Interviewer: A tyrosine on one of the target's strands sits among several aromatic residues at this site. The target is an SRPBCC domain-containing protein from Chitinophagaceae: MKHNTSDFNCSITVPASASRAFQSICNVDAWWTTDLHGNTQHLNDSFTVAFYGETFVKFLITEMLPEKKIIWLVTDCYLHWIENKHEWTNTRVIWEIVQQGNQTHIHMTHEGLIPSAECYASCKEGWNEHIRGSLFQLLTQGKGNPVLPK

The starting minibinder is: NSDLDFIEYLLEMLIAIYEYILEAEEEGGEDDEDEIETGRQNFPFYFRMLLRAIDRVLEKERRRQQQ

Predicted starting complex, target first:
Amino acid sequence: MKHNTSDFNCSITVPASASRAFQSICNVDAWWTTDLHGNTQHLNDSFTVAFYGETFVKFLITEMLPEKKIIWLVTDCYLHWIENKHEWTNTRVIWEIVQQGNQTHIHMTHEGLIPSAECYASCKEGWNEHIRGSLFQLLTQGKGNPVLPK
Amino acid sequence: NSDLDFIEYLLEMLIAIYEYILEAEEEGGEDDEDEIETGRQNFPFYFRMLLRAIDRVLEKERRRQQQ
Repeated sequence: MKHNTSDFNCSITVPASASRAFQSICNVDAWWTTDLHGNTQHLNDSFTVAFYGETFVKFLITEMLPEKKIIWLVTDCYLHWIENKHEWTNTRVIWEIVQQGNQTHIHMTHEGLIPSAECYASCKEGWNEHIRGSLFQLLTQGKGNPVLPK
Repeated sequence: NSDLDFIEYLLEMLIAIYEYILEAEEEGGEDDEDEIETGRQNFPFYFRMLLRAIDRVLEKERRRQQQ
């Protein structure tokens, strides 16, 4: 029974259009990792992101409302440093985009990534660094800081 | 213990980035320069993640000693 749990979430606000925000989120290798395989642009696309060692995450895009919403379903993963290697499988990464004037708010919820998860502390820090750092930099300065190939 | 395993993972990654930068600098070339600059930007990014993981371990130990 779960108490005091909430899905991880992270928000940034950028002086960019909703169209630019949507496109940048979908350009996963521009902000998250350059070890990207598959397609990230359309509903029903699938893709895999990979990191140092054996770590990878596979996604299926299950919802895409242009400039407004994207849902990535985690279909498989391997998180090298924890015992529950497949902990992200069947969780969802939900992106919501709202433009208010010349500012755009990007809100990400990782449904199923909760404080009781084995990876929560490390995965929370990884999401914060990539979203608040790299994606923010991509949208404000034109260049992200994705993980290099292993 | 997952924080300690994450620290080890980050250390291995940071060492790999550093060694890659060193090899690229020795070989030279224009394409290598872009990769060197990306590595220089990535290193502090993951180093902050390492420091935060270490801080979590130290804070947990401080709280245990206050019990």

How does it meet that tyrosine?

Designer: Its first helix lies against that residue, target Tyr52, and nearby Trp81. Its second covers the target's Glu125, Glu129 and C-terminal loop. All structures and outcomes here are computed predictions, with no assay behind them.

Interviewer: Each variant mutates the template, the best binder so far. What about methionine 13 to isoleucine?

Designer: Met13 rests on target Tyr52. Predicted binding improves, and the mutation is kept. Ile13 touches the same ring, perhaps fitting better because it is less flexible.

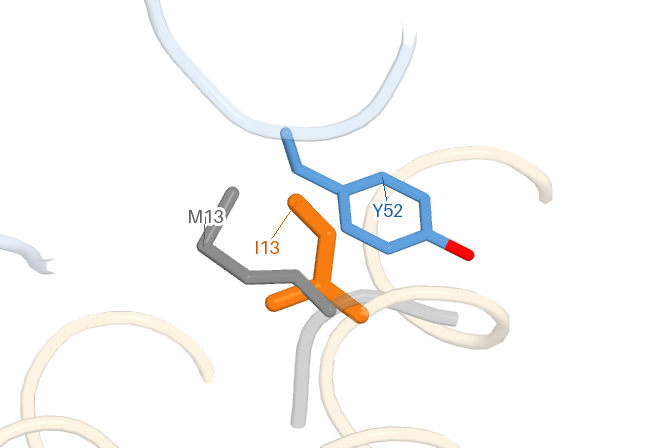
Methionine 13 to isoleucine beside Tyr52, with the old side chain gray, the new one orange and target residues blue. In every panel, a dashed line is a polar contact in that particular model; a bond that most other predictions lack is treated as absent in the text.

Interviewer: Threonine 38 to arginine?

Designer: Thr38 contacts target Leu148. Predicted affinity falls sharply. Arg38 reaches target Lys143 instead, and binder Ser2 and Tyr9 lose hydrogen bonds. Like charges meeting may unsettle this pose.

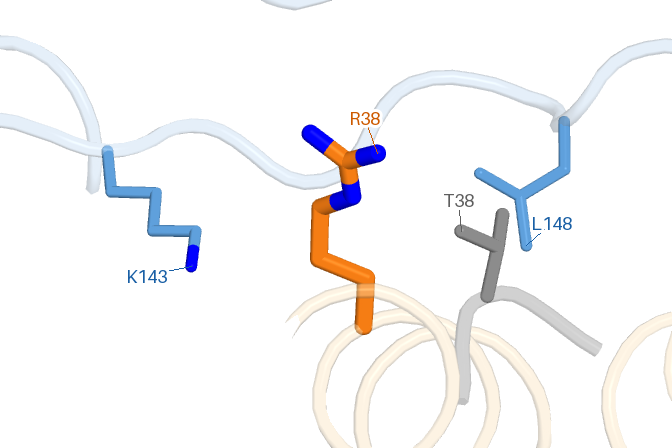
Threonine 38 to arginine, with target Lys143 and Leu148.

Interviewer: Glutamate 12 to tyrosine, with methionine 49 to arginine?

Designer: Glu12 touches target Tyr52, and Met49 lies on target Glu125 and Gly126. The modelled interface deteriorates. Arg49 forms a salt bridge with Glu125, but Tyr12 finds no lasting partner and binder Asn42 loses a hydrogen bond, which may outweigh the gain.

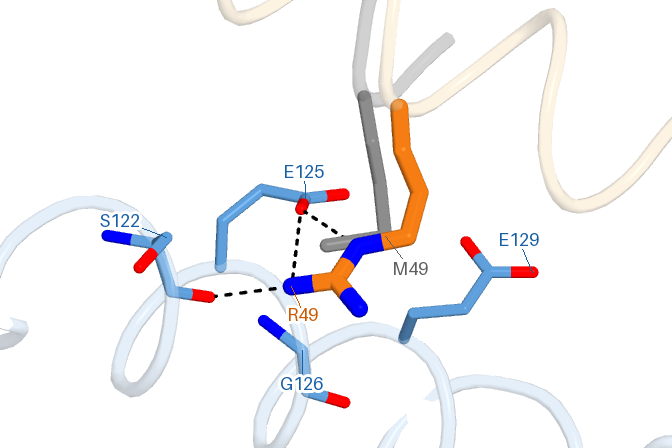
Methionine 49 to arginine, with target Ser122, Glu125, Gly126 and Glu129.

Interviewer: Alanine 16 to glutamate, with tyrosine 20 to glutamine?

Designer: Ala16 sits against target Tyr52, while Tyr20 has no stable contact. The pair is expected to enhance affinity and joins the template. Glu16 meets target Lys150, Gln20 grazes it, and binder Gln41 gains a hydrogen bond to the backbone of target Pro146. Charge attraction may help, though neither mutation is isolated.

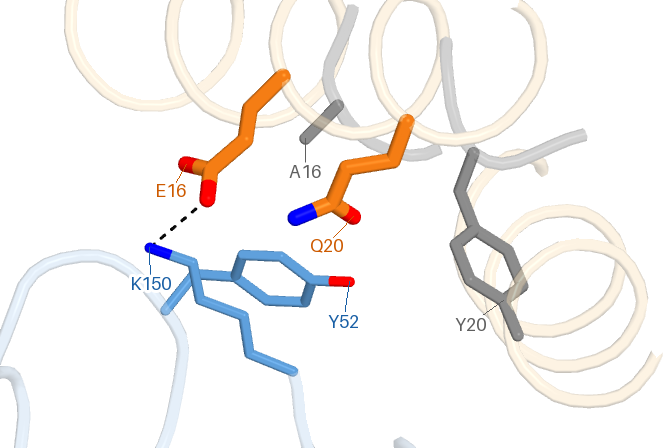
Alanine 16 to glutamate and tyrosine 20 to glutamine, with target Tyr52 and Lys150.

Interviewer: Aspartate 5 to glutamate, with isoleucine 13 to leucine?

Designer: Asp5 brushes target Trp81, and Ile13 leans on target Tyr52. Predicted binding is greatly reduced. Both replacements touch the same partners, but binder Tyr9 loses its hydrogen bond to target Thr55. Leucine's different branching might shift the helix.

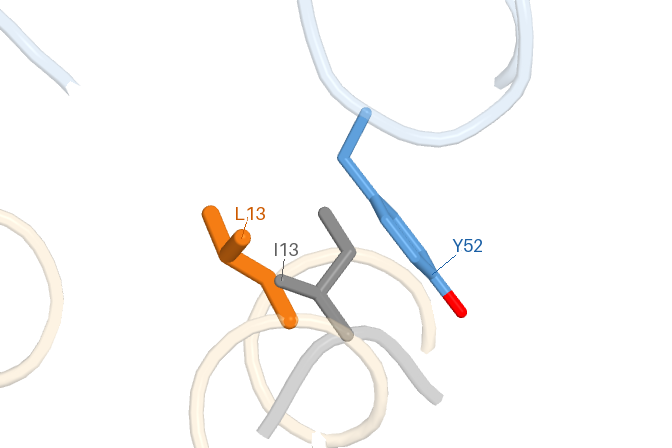
Isoleucine 13 to leucine, with target Tyr52.

Interviewer: Phenylalanine 6 to lysine, again with isoleucine 13 to leucine?

Designer: Phe6 nestles against target Trp81 and Ser122, and Ile13 against Tyr52. Predicted affinity drops steeply, and no reliable pose emerges. A charge probably suits this aromatic patch poorly, although Leu13 is also suspect.

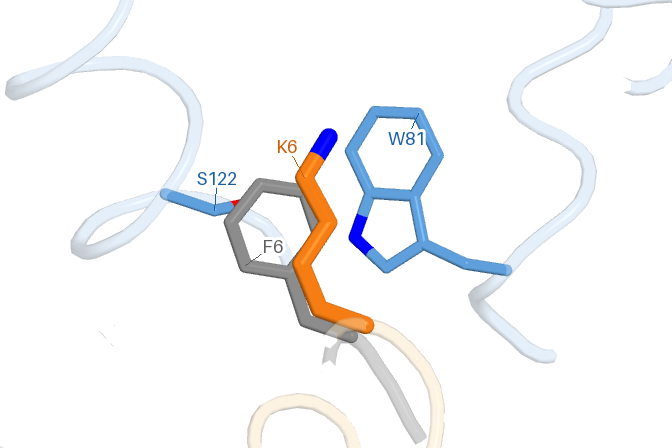
Phenylalanine 6 to lysine, with target Trp81 and Ser122.

Interviewer: Phenylalanine 6 to tryptophan, with arginine 48 to tyrosine?

Designer: Phe6 has those same partners, and Arg48 forms a salt bridge with target Glu129. Predicted binding is essentially unchanged, so the template stays. Trp6 keeps the packing and Tyr48 lies against Glu129, suggesting that a larger ring fits and the bridge is dispensable.

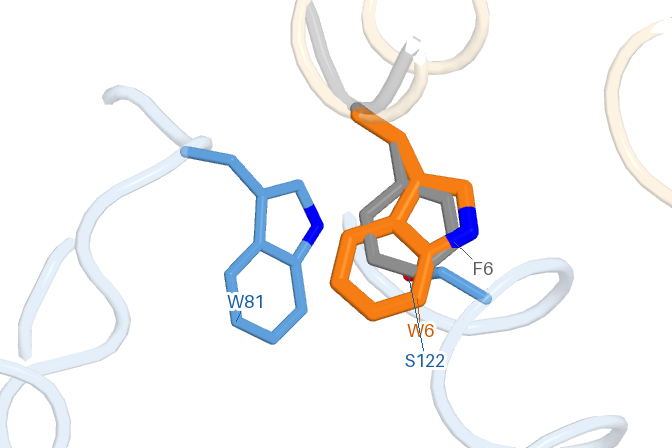
Phenylalanine 6 to tryptophan, with target Trp81 and Ser122.

Interviewer: Threonine 38 to methionine, with arginine 56 to tryptophan?

Designer: Thr38 touches target Leu148, and Arg56 touches target Ala121. The modelled interface deteriorates badly. Those contacts persist, but binder Tyr9 and Gln41 lose their hydrogen bonds to Thr55 and Pro146. The bulkier side chains may displace the binder.

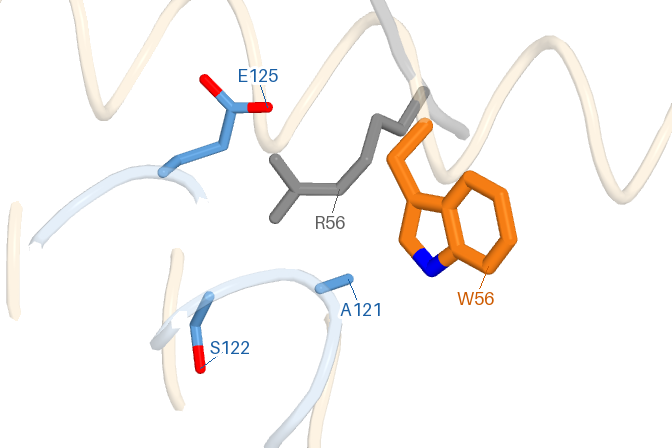
Arginine 56 to tryptophan, with target Ala121, Ser122 and Glu125.

Interviewer: Phenylalanine 6 to tyrosine, with phenylalanine 45 to aspartate?

Designer: Phe6 meets target Trp81 and Ser122, while Phe45 covers target Glu129, His130 and Val147. Predicted affinity decreases greatly, leaving the pose uncertain. Aspartate would lose nonpolar surface and could repel Glu129, though tyrosine's hydroxyl may also be costly.

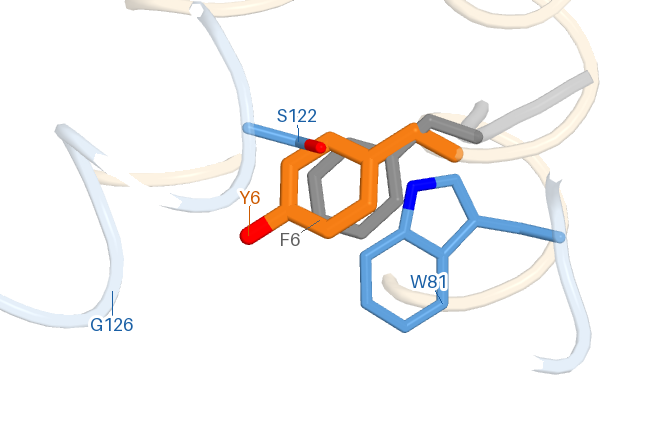
Phenylalanine 6 to tyrosine, with target Trp81, Ser122 and Gly126.

Interviewer: Phenylalanine 45 to methionine, with lysine 60 to alanine?

Designer: Phe45 covers that same patch, and Lys60 has no steady partner. Predicted binding is improved, and both mutations carry forward. Met45 lies on target Glu129 and His130, while binder Asn42 picks up Val147. A flexible nonpolar chain may fit better, but Ala60, though off the interface, could help by favoring the helix.

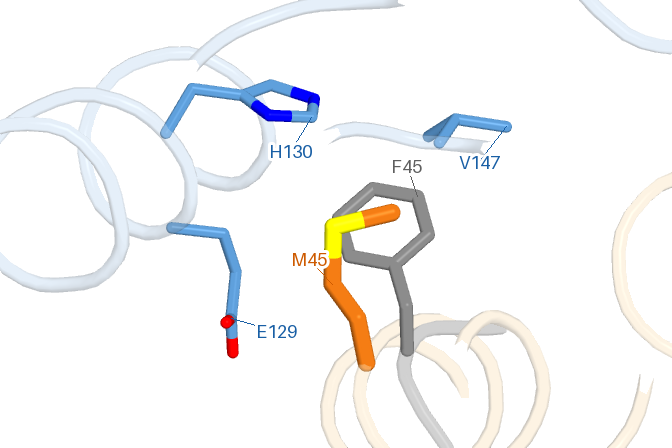
Phenylalanine 45 to methionine, with target Glu129, His130 and Val147.

Interviewer: Threonine 38 to arginine, on this template?

Designer: Thr38 still rests on target Leu148. Predicted affinity holds about level, and threonine stays. Arg38 now lies along Leu148 and Lys150. It still neighbors a lysine, so repulsion alone cannot explain the earlier loss; the intervening mutations apparently matter.

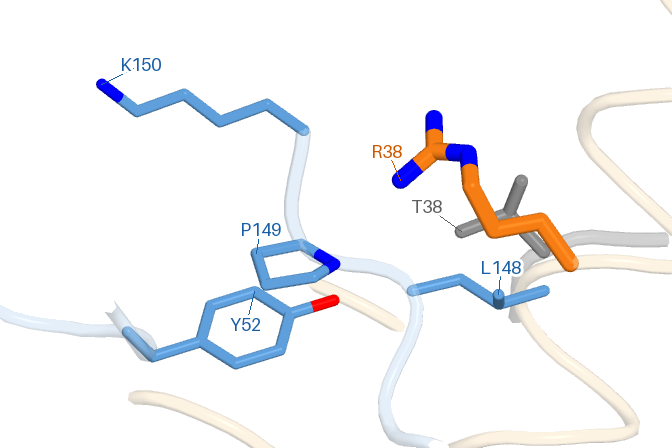
Threonine 38 to arginine, with target Tyr52, Leu148, Pro149 and Lys150.

Interviewer: Serine 2 to alanine?

Designer: Ser2 hydrogen-bonds to the backbone of target Glu118. Predicted binding hardly moves, so serine remains. Ala2 touches Glu118 without that bond, which evidently adds little.

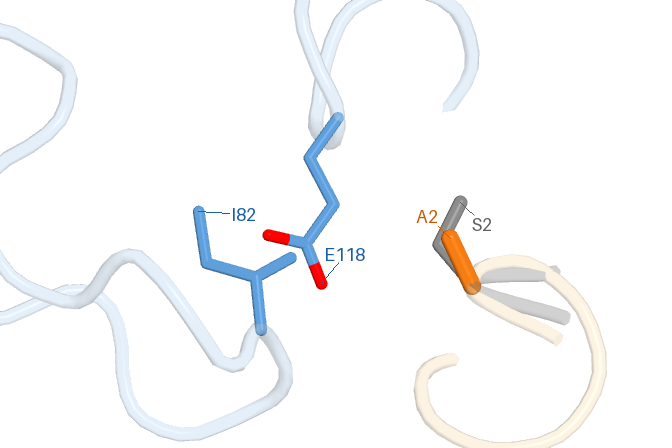
Serine 2 to alanine, with target Ile82 and Glu118.

Interviewer: Aspartate 5 to asparagine, with leucine 58 to isoleucine?

Designer: Asp5 skims target Trp81, and Leu58 has no regular contact. The modelled interface is about as good, and neither is adopted. Asn5 settles on Trp81 while Ile58 stays clear, suggesting that position 5 needs no charge.

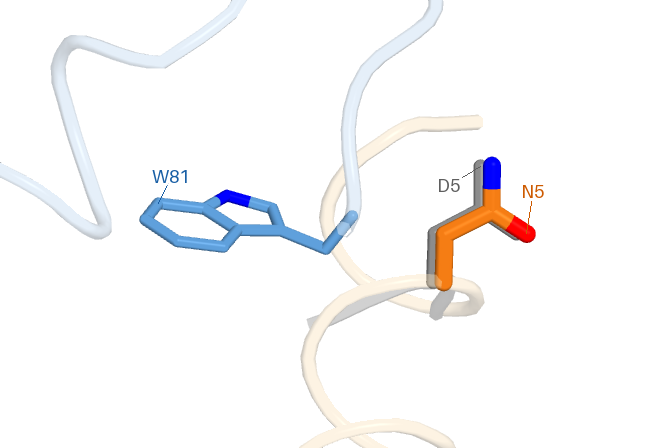
Aspartate 5 to asparagine, with target Trp81.

Interviewer: Aspartate 5 to glutamine, with tyrosine 46 to leucine?

Designer: Asp5 grazes target Trp81, while Tyr46 spans target Tyr52 and Val147. This variant is expected to reduce affinity. Gln5 contacts Trp81, but Leu46 reaches only Tyr52, and binder Gln41 leaves Pro146 and Leu148. Leucine may be too short to link strand and loop.

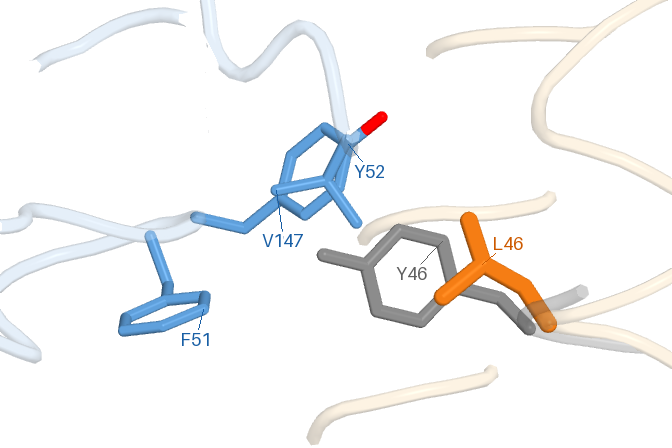
Tyrosine 46 to leucine, with target Phe51, Tyr52 and Val147.

Interviewer: Asparagine 42 to arginine, with tyrosine 46 to arginine?

Designer: Asn42 hydrogen-bonds to target Tyr52 and the backbone of Leu148, and Tyr46 contacts Tyr52 and Val147. Predicted binding is far weaker, with no dependable pose. Long, charged side chains probably cannot reproduce that close fit.

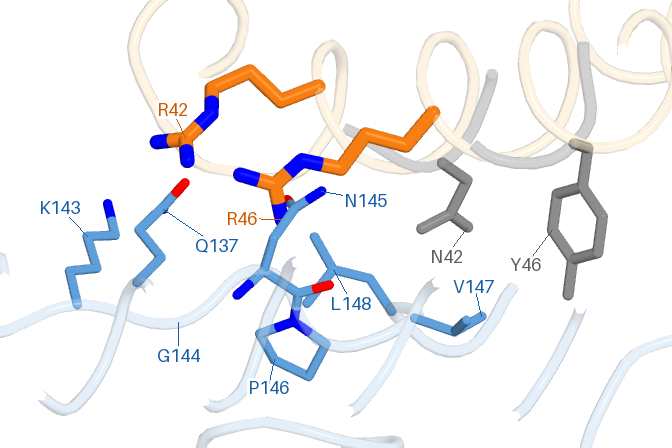
Asparagine 42 and tyrosine 46 to arginine, laid onto the template's pose, with target Gln137 and Lys143 through Leu148.

Interviewer: Aspartate 3 to phenylalanine, with glutamine 41 to asparagine?

Designer: Asp3 only just reaches target Ala121, while Gln41 bonds to Pro146's backbone and touches Leu148. Predicted affinity plunges, and the binder's placement becomes uncertain. Asparagine may fall short of the loop, or phenylalanine may disturb the first helix.

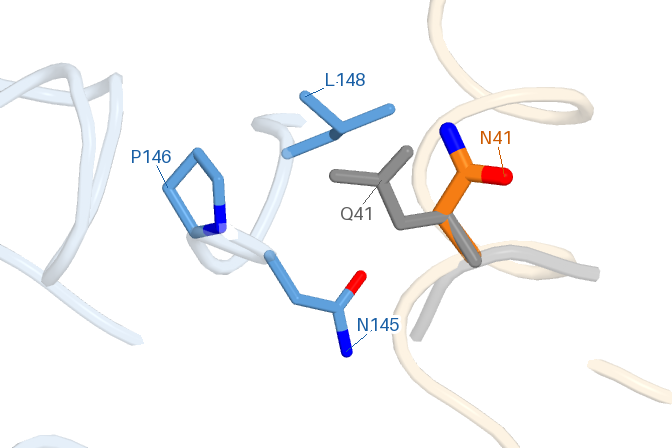
Glutamine 41 to asparagine, laid onto the template's pose, with target Asn145, Pro146 and Leu148.

Interviewer: Arginine 52 to alanine, with leucine 58 to isoleucine?

Designer: Binder Arg52 forms salt bridges with target Glu125 and Glu129, while Leu58 is off the interface. Predicted binding is about the same, so the template stands. Ala52 scarcely reaches Glu125, and Ile58 stays clear. Water may compete with these bridges, limiting their worth.

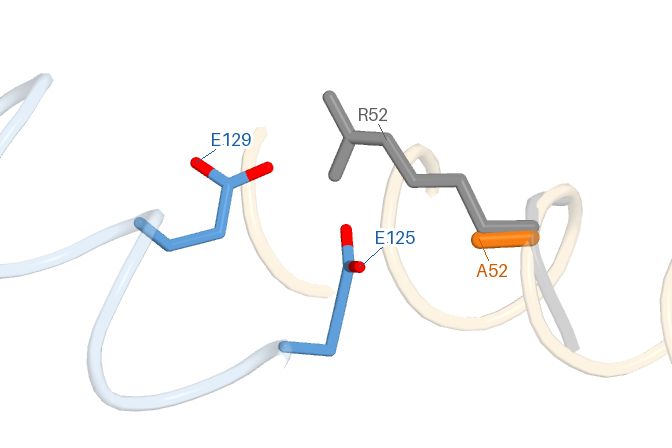
Arginine 52 to alanine, with target Glu125 and Glu129.

Interviewer: Which design is best overall?

Designer: The one with Ile13, Glu16, Gln20, Met45 and Ala60, whose predicted binding is far better than at the start: NSDLDFIEYLLEILIEIYEQILEAEEEGGEDDEDEIETGRQNFPMYFRMLLRAIDRVLEAERRRQQQ

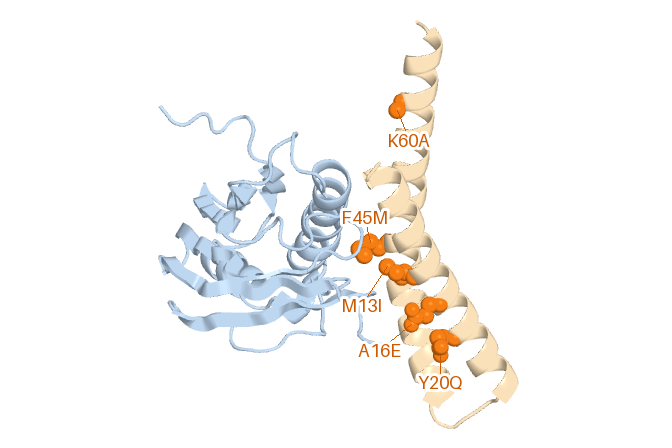
The final complex, with the target pale blue, the binder pale orange and side chains that differ from the start as orange spheres.

Interviewer: What does this target want from a binder?

Designer: The predictions favor close packing around target Tyr52 and Trp81. On the binder's first helix, that means phenylalanine or tryptophan at 6, isoleucine at 13, and Tyr9, never mutated here, bonding to target Thr55. Glu16 and Gln20 are favored as a pair.

On the second helix, they favor Gln41 and Asn42 bonding to the backbone of the target's C-terminal loop, methionine at 45, and tyrosine at 46 linking target Tyr52 and Val147. Ser2's hydrogen bond and the salt bridges from Arg48 or Arg52 look individually optional. The predictions argue against charges at 6, 42, 45 and 46, leucine at 13 and shortening Gln41, though each of those warnings rests on paired mutations.